Mutating a nanobody against a bacterial thioredoxin

The target was a thioredoxin from Campylobacterota: MKKITISLILIVLTLLAHDFGNVPEKKLSQIKKDRPLMVMIGKTHCIWCDSMAPQIKEIKEQYPKTVIYYMNVDKAPLDAINNNISELPVQLFYDKNGKEVARHVGYINKKGLLEYLRKYGVLVE

The starting binder was a nanobody, numbered here sequentially along its chain: EVQLVESGGGLVQAGGSLRLSCVASGITIRNGVMAWYRQPPGNERDWVATIFGSLDFYADSVKGRFTVSRDNAKNTLYLQMNSLEPEDTATYYCWDQNRKIWGQGTLVTVSS

Modelled complex:
């Protein structure tokens, strides 16, 4: 049961890879940064990006007024270079004035991501 | 003095492959932002590919055909070019973005 359950979860995550649900995809240069928001930076065929996608989808579903964007670095290479994106995934946090106030590099689960969203004033409950 | 020296250019038939090298001296490229550009005959110098940290980035025209890489032990940047097309004909330049240094270029000619 335990091995079958773990395998099923991995298979489901793989099948749902890169599905961010209602999270809009935009380049960093195209995002209007006039409110607290988060940008998830990733690409297709990035295992850790794919592992985060369903968790970010759940956050957006639970907190639909929370502003989250996704940027695919393969579609926005200059935006990635100009914002010092040298590894993936990355989560960028902006305040209401468009200032980057934090970033997290690497994988972070739903619980940890909610802590960041709350701490930096992005979460709208 | 800091130099970037490209090599590996030449004449190749369409559908063929070439591997370009850019050997750096006087600097290490390990953690730098390194790029390939190309200048087609009679045209502007166009961005081809960039390597930065663990990420590589490509112009749309070369995605899936070209691969940028580096060998830190040899202090060398590479461009693997597959499925070459006549439109890939250009002088290819190595670029160190941190130091704003160009190589001298290597000519690639793709015949139909």

The site comprised a target helix bearing Pro77, Ala80 and Ile81, flanked by loops bearing Val73, Asp74 and Asn84 to Leu88. The nanobody engaged it mainly through CDR2, its second binding loop, while framework residues Trp47 and Lys63 met target Pro77 and the Asp74 backbone, respectively. All structures and changes in binding described here were predicted, not measured. Each mutant was made from, and compared with, the best design so far, called the parent sequence.

The first mutation, p.Asp56Thr, replaced a binder residue with no consistent target contact. Computed binding was essentially unchanged, and the mutation was not kept. Thr56 only grazed target Asp74, and other contacts shifted without net benefit.

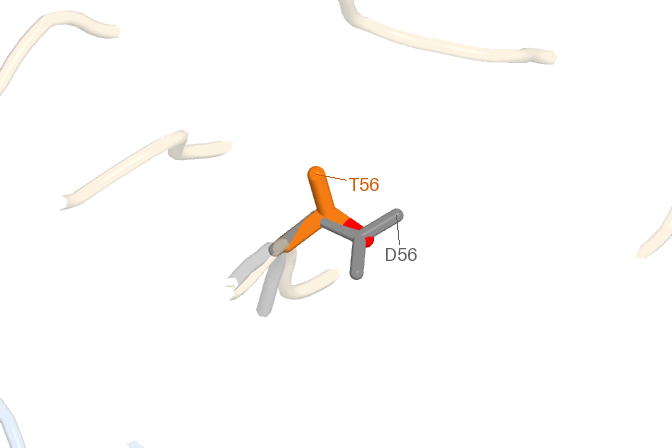
Mutation p.Asp56Thr, with the old side chain gray and the new orange; target residues, blue in other close-ups, are too distant to appear. Each close-up shows one of several predicted models, with close polar atoms joined by dashes; only those that persist from model to model count as bonds in the text.

Next, p.Leu55Phe was combined with p.Asp56Gly. Unlike Asp56, Leu55 lay against the target, spanning Ile85 to Leu88. The mutant ranked far worse and could not be placed reliably on the target. An ill-fitting ring or a more flexible loop could have been responsible.

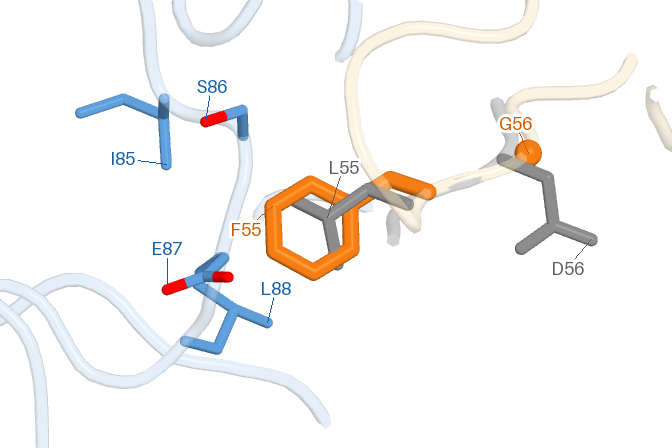
Mutations p.Leu55Phe and p.Asp56Gly beside target Ile85 to Leu88.

Another mutant paired p.Leu55Val, facing that same loop, with p.Phe57Tyr, where the old ring touched target Val73, Pro77, Ala80 and Ile81. It ranked far better and became the parent sequence. Tyr57 kept the ring contacts and added a hydrogen bond to the target Ile85 backbone. Val55 lost contact with Ile85, while binder Trp47 gained target Leu78. The tyrosine hydroxyl was a plausible source of the gain, although the mutations were not separated.

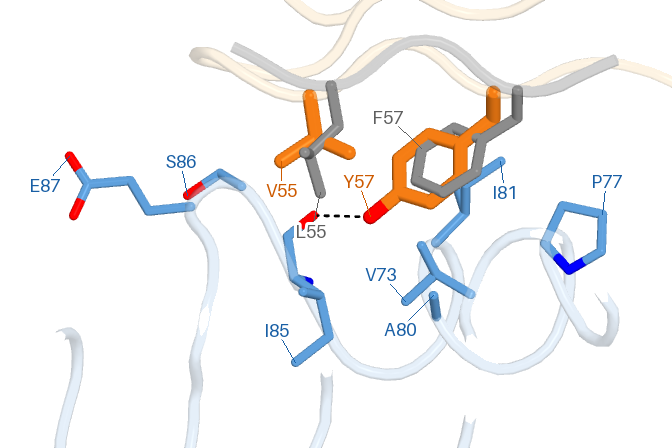
Mutations p.Phe57Tyr and p.Leu55Val with target Val73, Pro77, Ile81 and Ile85 to Glu87.

The mutation p.Val55Ala shortened the side chain resting on target Ser86, Glu87 and Leu88. Computed binding went down sharply, and no convincing complex emerged. A methyl group was probably too small to support this loop.

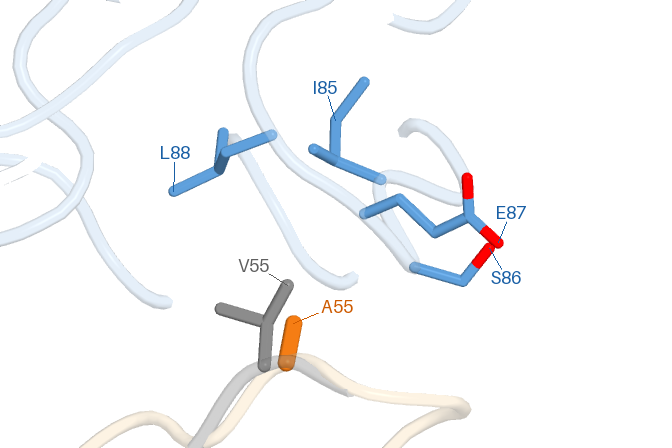
Mutation p.Val55Ala beside target Ile85 to Leu88.

With p.Gly53Lys, a long, charged side chain was added where glycine had only brushed target Ser86. The predicted effect was strongly negative. Lys53 made fuller contact with Ser86, so the contacts did not explain the loss. Glycine may have allowed a backbone shape that other residues adopt less easily.

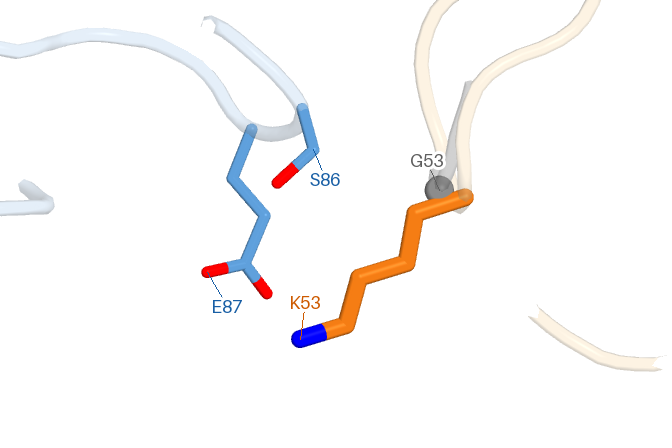
Mutation p.Gly53Lys near target Ser86 and Glu87.

The same glycine was changed in p.Gly53Glu, while p.Tyr57Ala removed the side chain linking the target helix to the Ile85 backbone. The modelled interaction became much weaker, with no dependable binding geometry. Losing either the ring or the glycine might have sufficed.

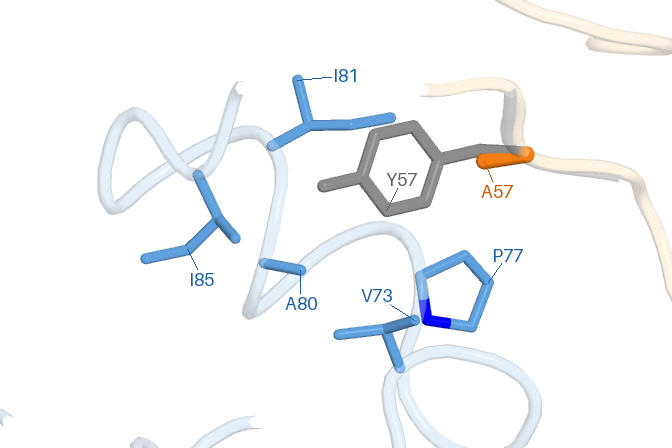
Mutation p.Tyr57Ala, laid onto the earlier pose, with target Val73, Pro77, Ala80, Ile81 and Ile85.

Together, p.Val55Tyr and p.Tyr57His altered the residues covering target Ser86 to Leu88 and the helix. This mutant ranked far worse, and its position on the target was uncertain. Tyrosine may have been too bulky at position 55, and histidine too short to reach the Ile85 backbone.

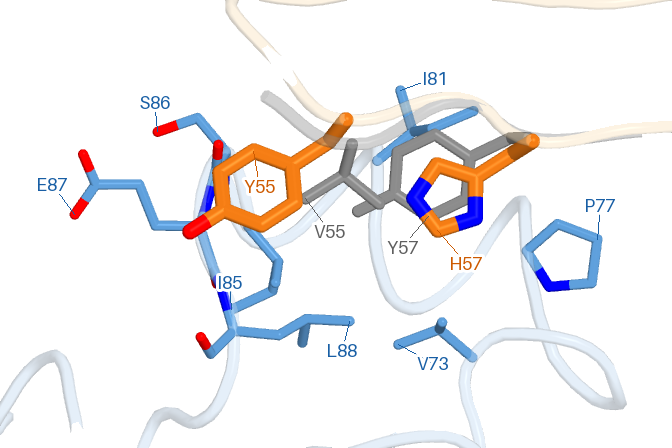
Mutations p.Tyr57His and p.Val55Tyr, laid onto the earlier pose, with target Pro77, Ile81 and Ile85 to Leu88.

Then p.Phe52Trp was paired with p.Ser54Arg. Phe52 had lain along target Asn84, Ile85 and Ser86, and Ser54 had bonded to the Ser86 backbone through both its backbone and its hydroxyl. The pair was predicted to weaken binding greatly. Trp52 exchanged Ile85 for Ile81, while Arg54 kept the backbone bond and formed a salt bridge with target Glu87. That bridge apparently could not offset the lost hydroxyl, the larger ring, or both.

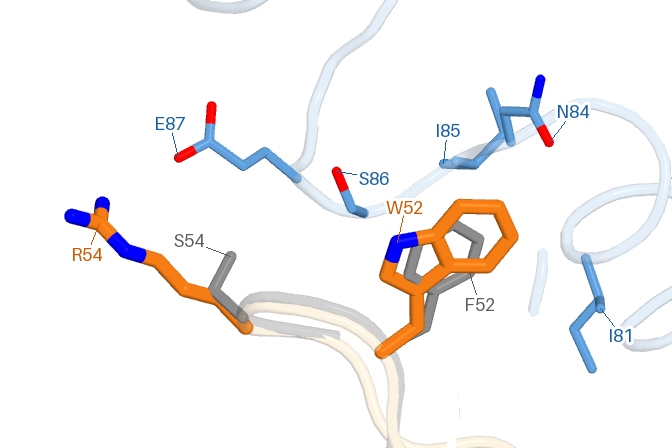
Mutations p.Phe52Trp and p.Ser54Arg with target Ile81 and Asn84 to Glu87.

The mutations p.Ser54Glu and p.Tyr57Phe removed the hydroxyls bonded to the backbone of target Ser86 and Ile85. Computed binding fell steeply. Phe57 retained the ring contacts and Glu54 the backbone bond, but Glu54 sat near target Glu87, probably repelling it. Binder Trp47 and Thr50 also lost their helix contacts, and a new salt bridge from binder Asp56 to target Lys43 did not compensate.

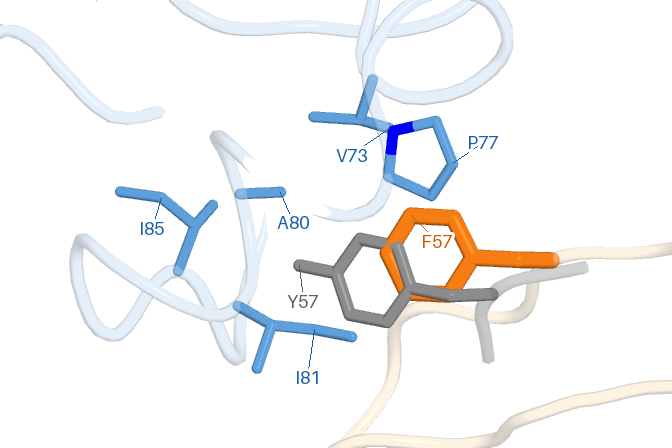
Mutation p.Tyr57Phe with target Val73, Pro77, Ala80, Ile81 and Ile85.

In another mutant, p.Val55Tyr and p.Tyr57Ile again changed the contacts with target Ser86 to Leu88 and the helix. The predicted effect was large and negative, and no reliable complex was found. Isoleucine offers neither ring nor hydroxyl, though crowding by Tyr55 was also a possible cause.

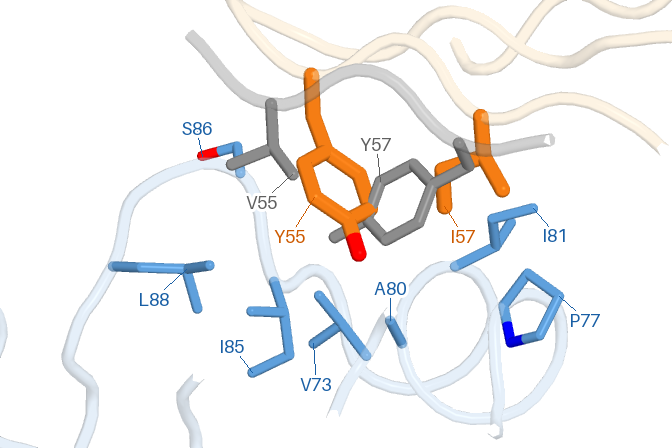
Mutations p.Tyr57Ile and p.Val55Tyr with target Val73, Pro77, Ile81, Ile85, Ser86 and Leu88.

The pair p.Tyr58Leu and p.Gln97Arg replaced a tyrosine that skimmed target Pro77 and a CDR3 glutamine with no lasting contact. The modelled interaction became stronger, and both entered the parent sequence. Leu58 still only skimmed Pro77, whereas Arg97 hydrogen-bonded to target Asn84 and the Ile81 backbone. Arginine's reach and hydrogen-bond donors offered a likely explanation, but Leu58 could also have contributed.

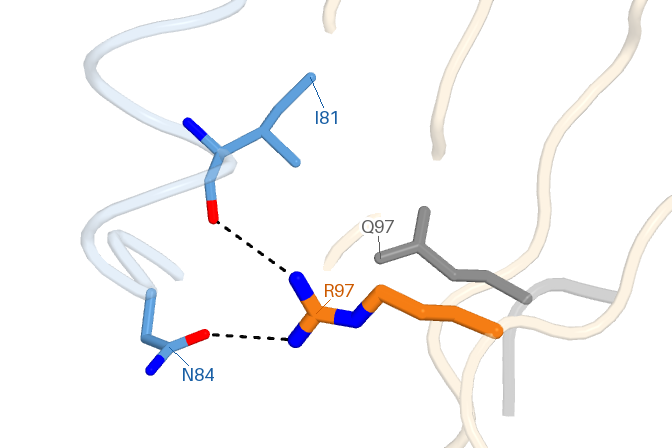
Mutation p.Gln97Arg with target Ile81 and Asn84.

Next came p.Phe52Leu with p.Gly53Asn. In this parent sequence, Phe52 rested on target Asn84 and Ser86, and Gly53 lightly touched Ser86. The mutant ranked worse, even though Leu52 added target Ile81 and Asn53 pressed against Ser86 and hydrogen-bonded to Glu87. The extra contacts may have come at a cost in loop shape or aromatic packing.

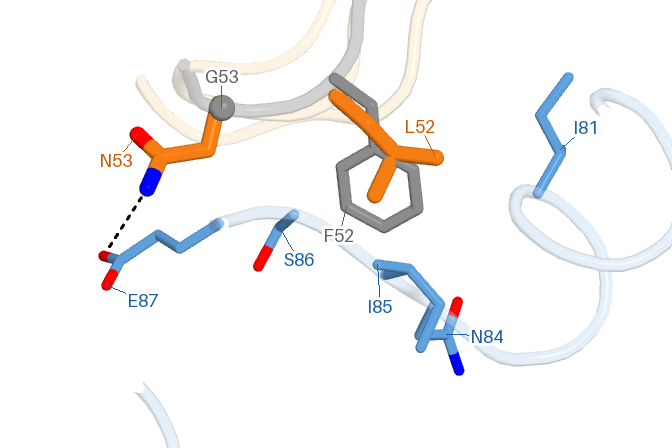
Mutations p.Phe52Leu and p.Gly53Asn with target Ile81 and Asn84 to Glu87.

The mutations p.Gly53Ser and p.Arg97Lys changed the glycine beside target Ser86 and the arginine bonded to Ile81 and Asn84. Computed binding dropped substantially. Ser53 remained marginal to the interface and binder Phe52 regained target Ile85, but Lys97 only brushed the arginine's partners. Positive charge alone evidently did not preserve those hydrogen bonds, although losing the glycine may also have mattered.

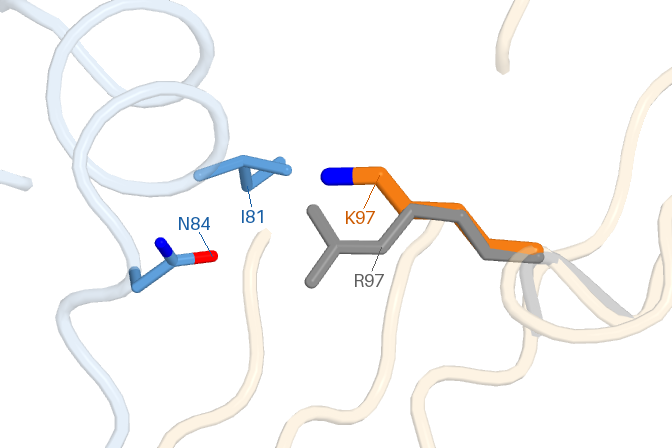
Mutation p.Arg97Lys with target Ile81 and Asn84.

Positive charges were introduced by p.Thr50Arg and p.Phe52Lys, where threonine had touched target Ile81 and phenylalanine Asn84 and Ser86. The mutant ranked far worse, without a trustworthy bound arrangement. Long, charged side chains were probably costly to bury near the nonpolar Ile81.

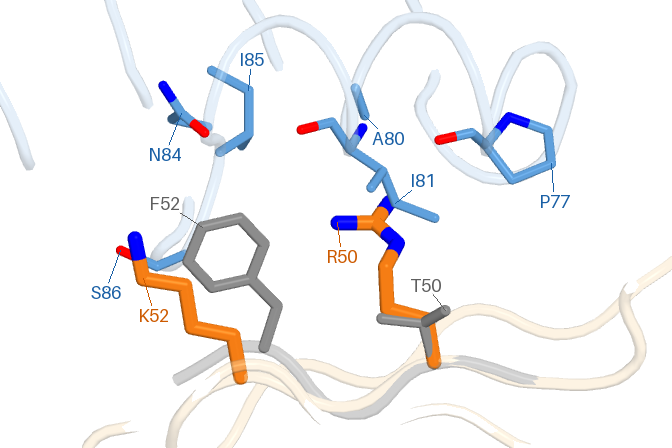
Mutations p.Phe52Lys and p.Thr50Arg, laid onto the earlier pose, with target Pro77, Ile81 and Asn84 to Ser86.

Combining p.Phe52Ser with p.Val55Phe took a ring away from target Asn84 and Ser86 and put one where valine met Ser86 to Leu88. The modelled interaction weakened greatly, and the binder's placement became unclear. Lost packing at position 52 and excess bulk at 55 were both plausible causes.

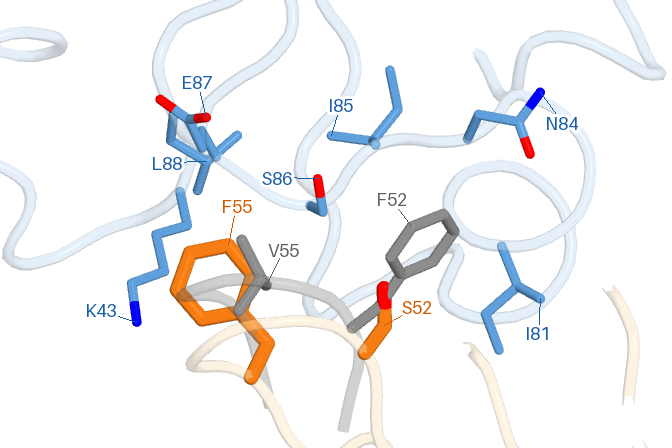
Mutations p.Val55Phe and p.Phe52Ser with target Lys43, Ile81 and Asn84 to Leu88.

On its own, p.Val55Leu restored the starting residue where valine contacted target Ser86, Glu87 and Leu88. Computed binding went up, and this mutant became the parent sequence. Leu55 kept those contacts and also reached Ile85, probably filling the space more completely. This suggested that the earlier gain had come from Tyr57, despite the accompanying valine.

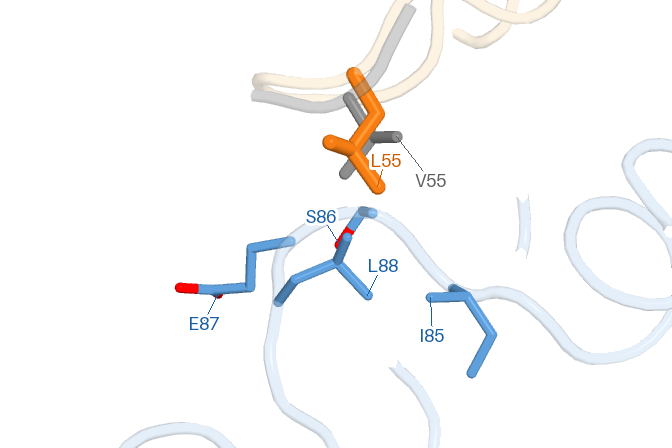
Mutation p.Val55Leu beside target Ile85 to Leu88.

The mutations p.Thr50Gln and p.Leu55Tyr enlarged the residues lying on target Ile81 and on Ile85 to Leu88. They were predicted to weaken binding severely, and no well-defined complex resulted. As with every aromatic tried at position 55, poor fit was plausible, but a second mutation clouded the cause.

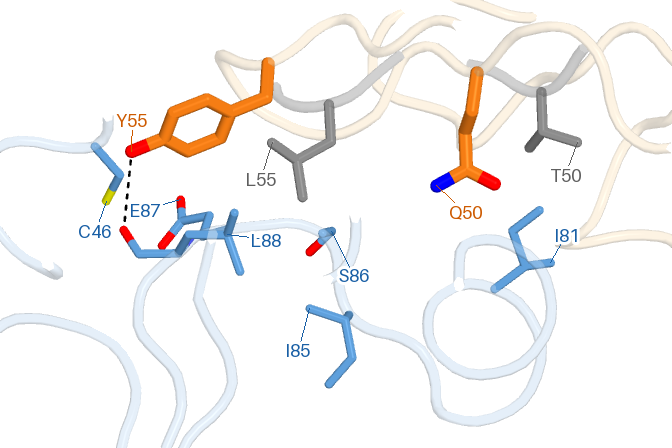
Mutations p.Leu55Tyr and p.Thr50Gln with target Cys46, Ile81 and Ile85 to Leu88.

The single mutation p.Phe52Ala removed the ring covering target Asn84 and Ser86. The predicted effect was negative. Ala52 made only glancing contact with Ile85 and Ser86, and binder Arg97 settled against target Ile81 but lost its bond to Asn84. The ring thus seemed both to provide packing and to help position the arginine.

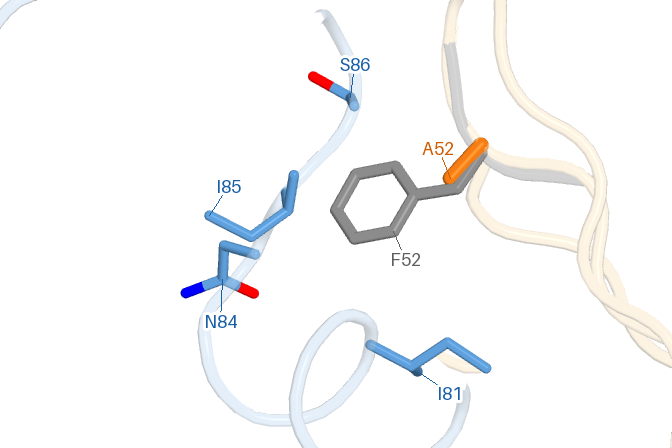
Mutation p.Phe52Ala with target Ile81 and Asn84 to Ser86.

With p.Thr50Tyr and p.Phe52Tyr, tyrosines replaced the residues touching target Ile81, Asn84 and Ser86. The mutant ranked far worse. Tyr50 still met Ile81, and Tyr52 lay along Asn84 to Ser86 and hydrogen-bonded to Asn84, so the contacts left the loss unexplained.

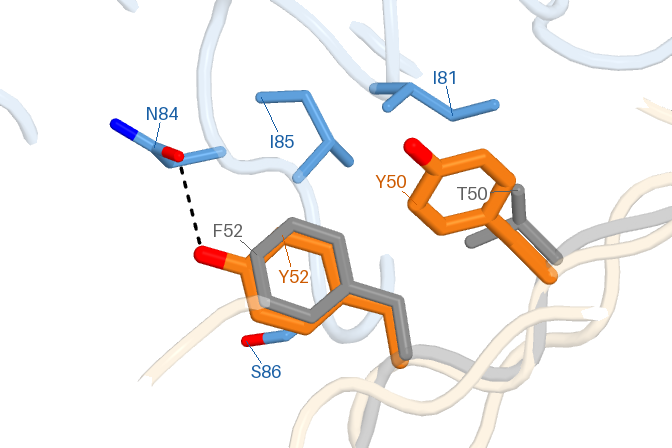
Mutations p.Phe52Tyr and p.Thr50Tyr with target Ile81 and Asn84 to Ser86.

The best design overall carried p.Phe57Tyr, p.Tyr58Leu and p.Gln97Arg, had a confidently predicted interface, and ranked far better than the start: EVQLVESGGGLVQAGGSLRLSCVASGITIRNGVMAWYRQPPGNERDWVATIFGSLDYLADSVKGRFTVSRDNAKNTLYLQMNSLEPEDTATYYCWDRNRKIWGQGTLVTVSS

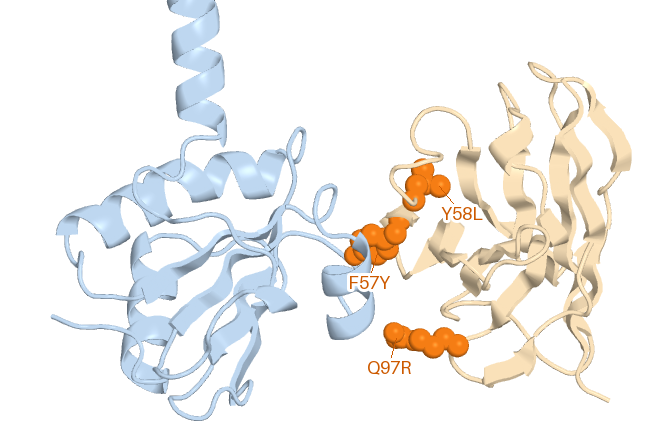
The final complex, with the target pale blue, the binder pale orange and side chains differing from the start as orange spheres.

Against this target, the predictions favored close-fitting nonpolar contacts combined with hydrogen bonds to the target backbone. On the binder, Tyr57 covered the helix while bonding to target Ile85, supported by Trp47 and a compact Thr50, with Lys63 bonded to target Asp74. Along the target's Asn84 to Leu88 loop, the preferred binder residues were phenylalanine at 52, glycine at 53, a hydrogen-bonding serine at 54 and an aliphatic side chain at 55, where leucine outranked valine and valine far outranked alanine. Binder Arg97 added bonds to target Ile81 and Asn84.

The predictions disfavored alanine at 52 or 55 and lysine at 53. Paired mutations argued, less directly, against other replacements for Gly53, large residues at 50, charges at 54, aromatics at 55, and losing Tyr57 or Arg97. Extra contacts alone were no assurance of stronger predicted binding.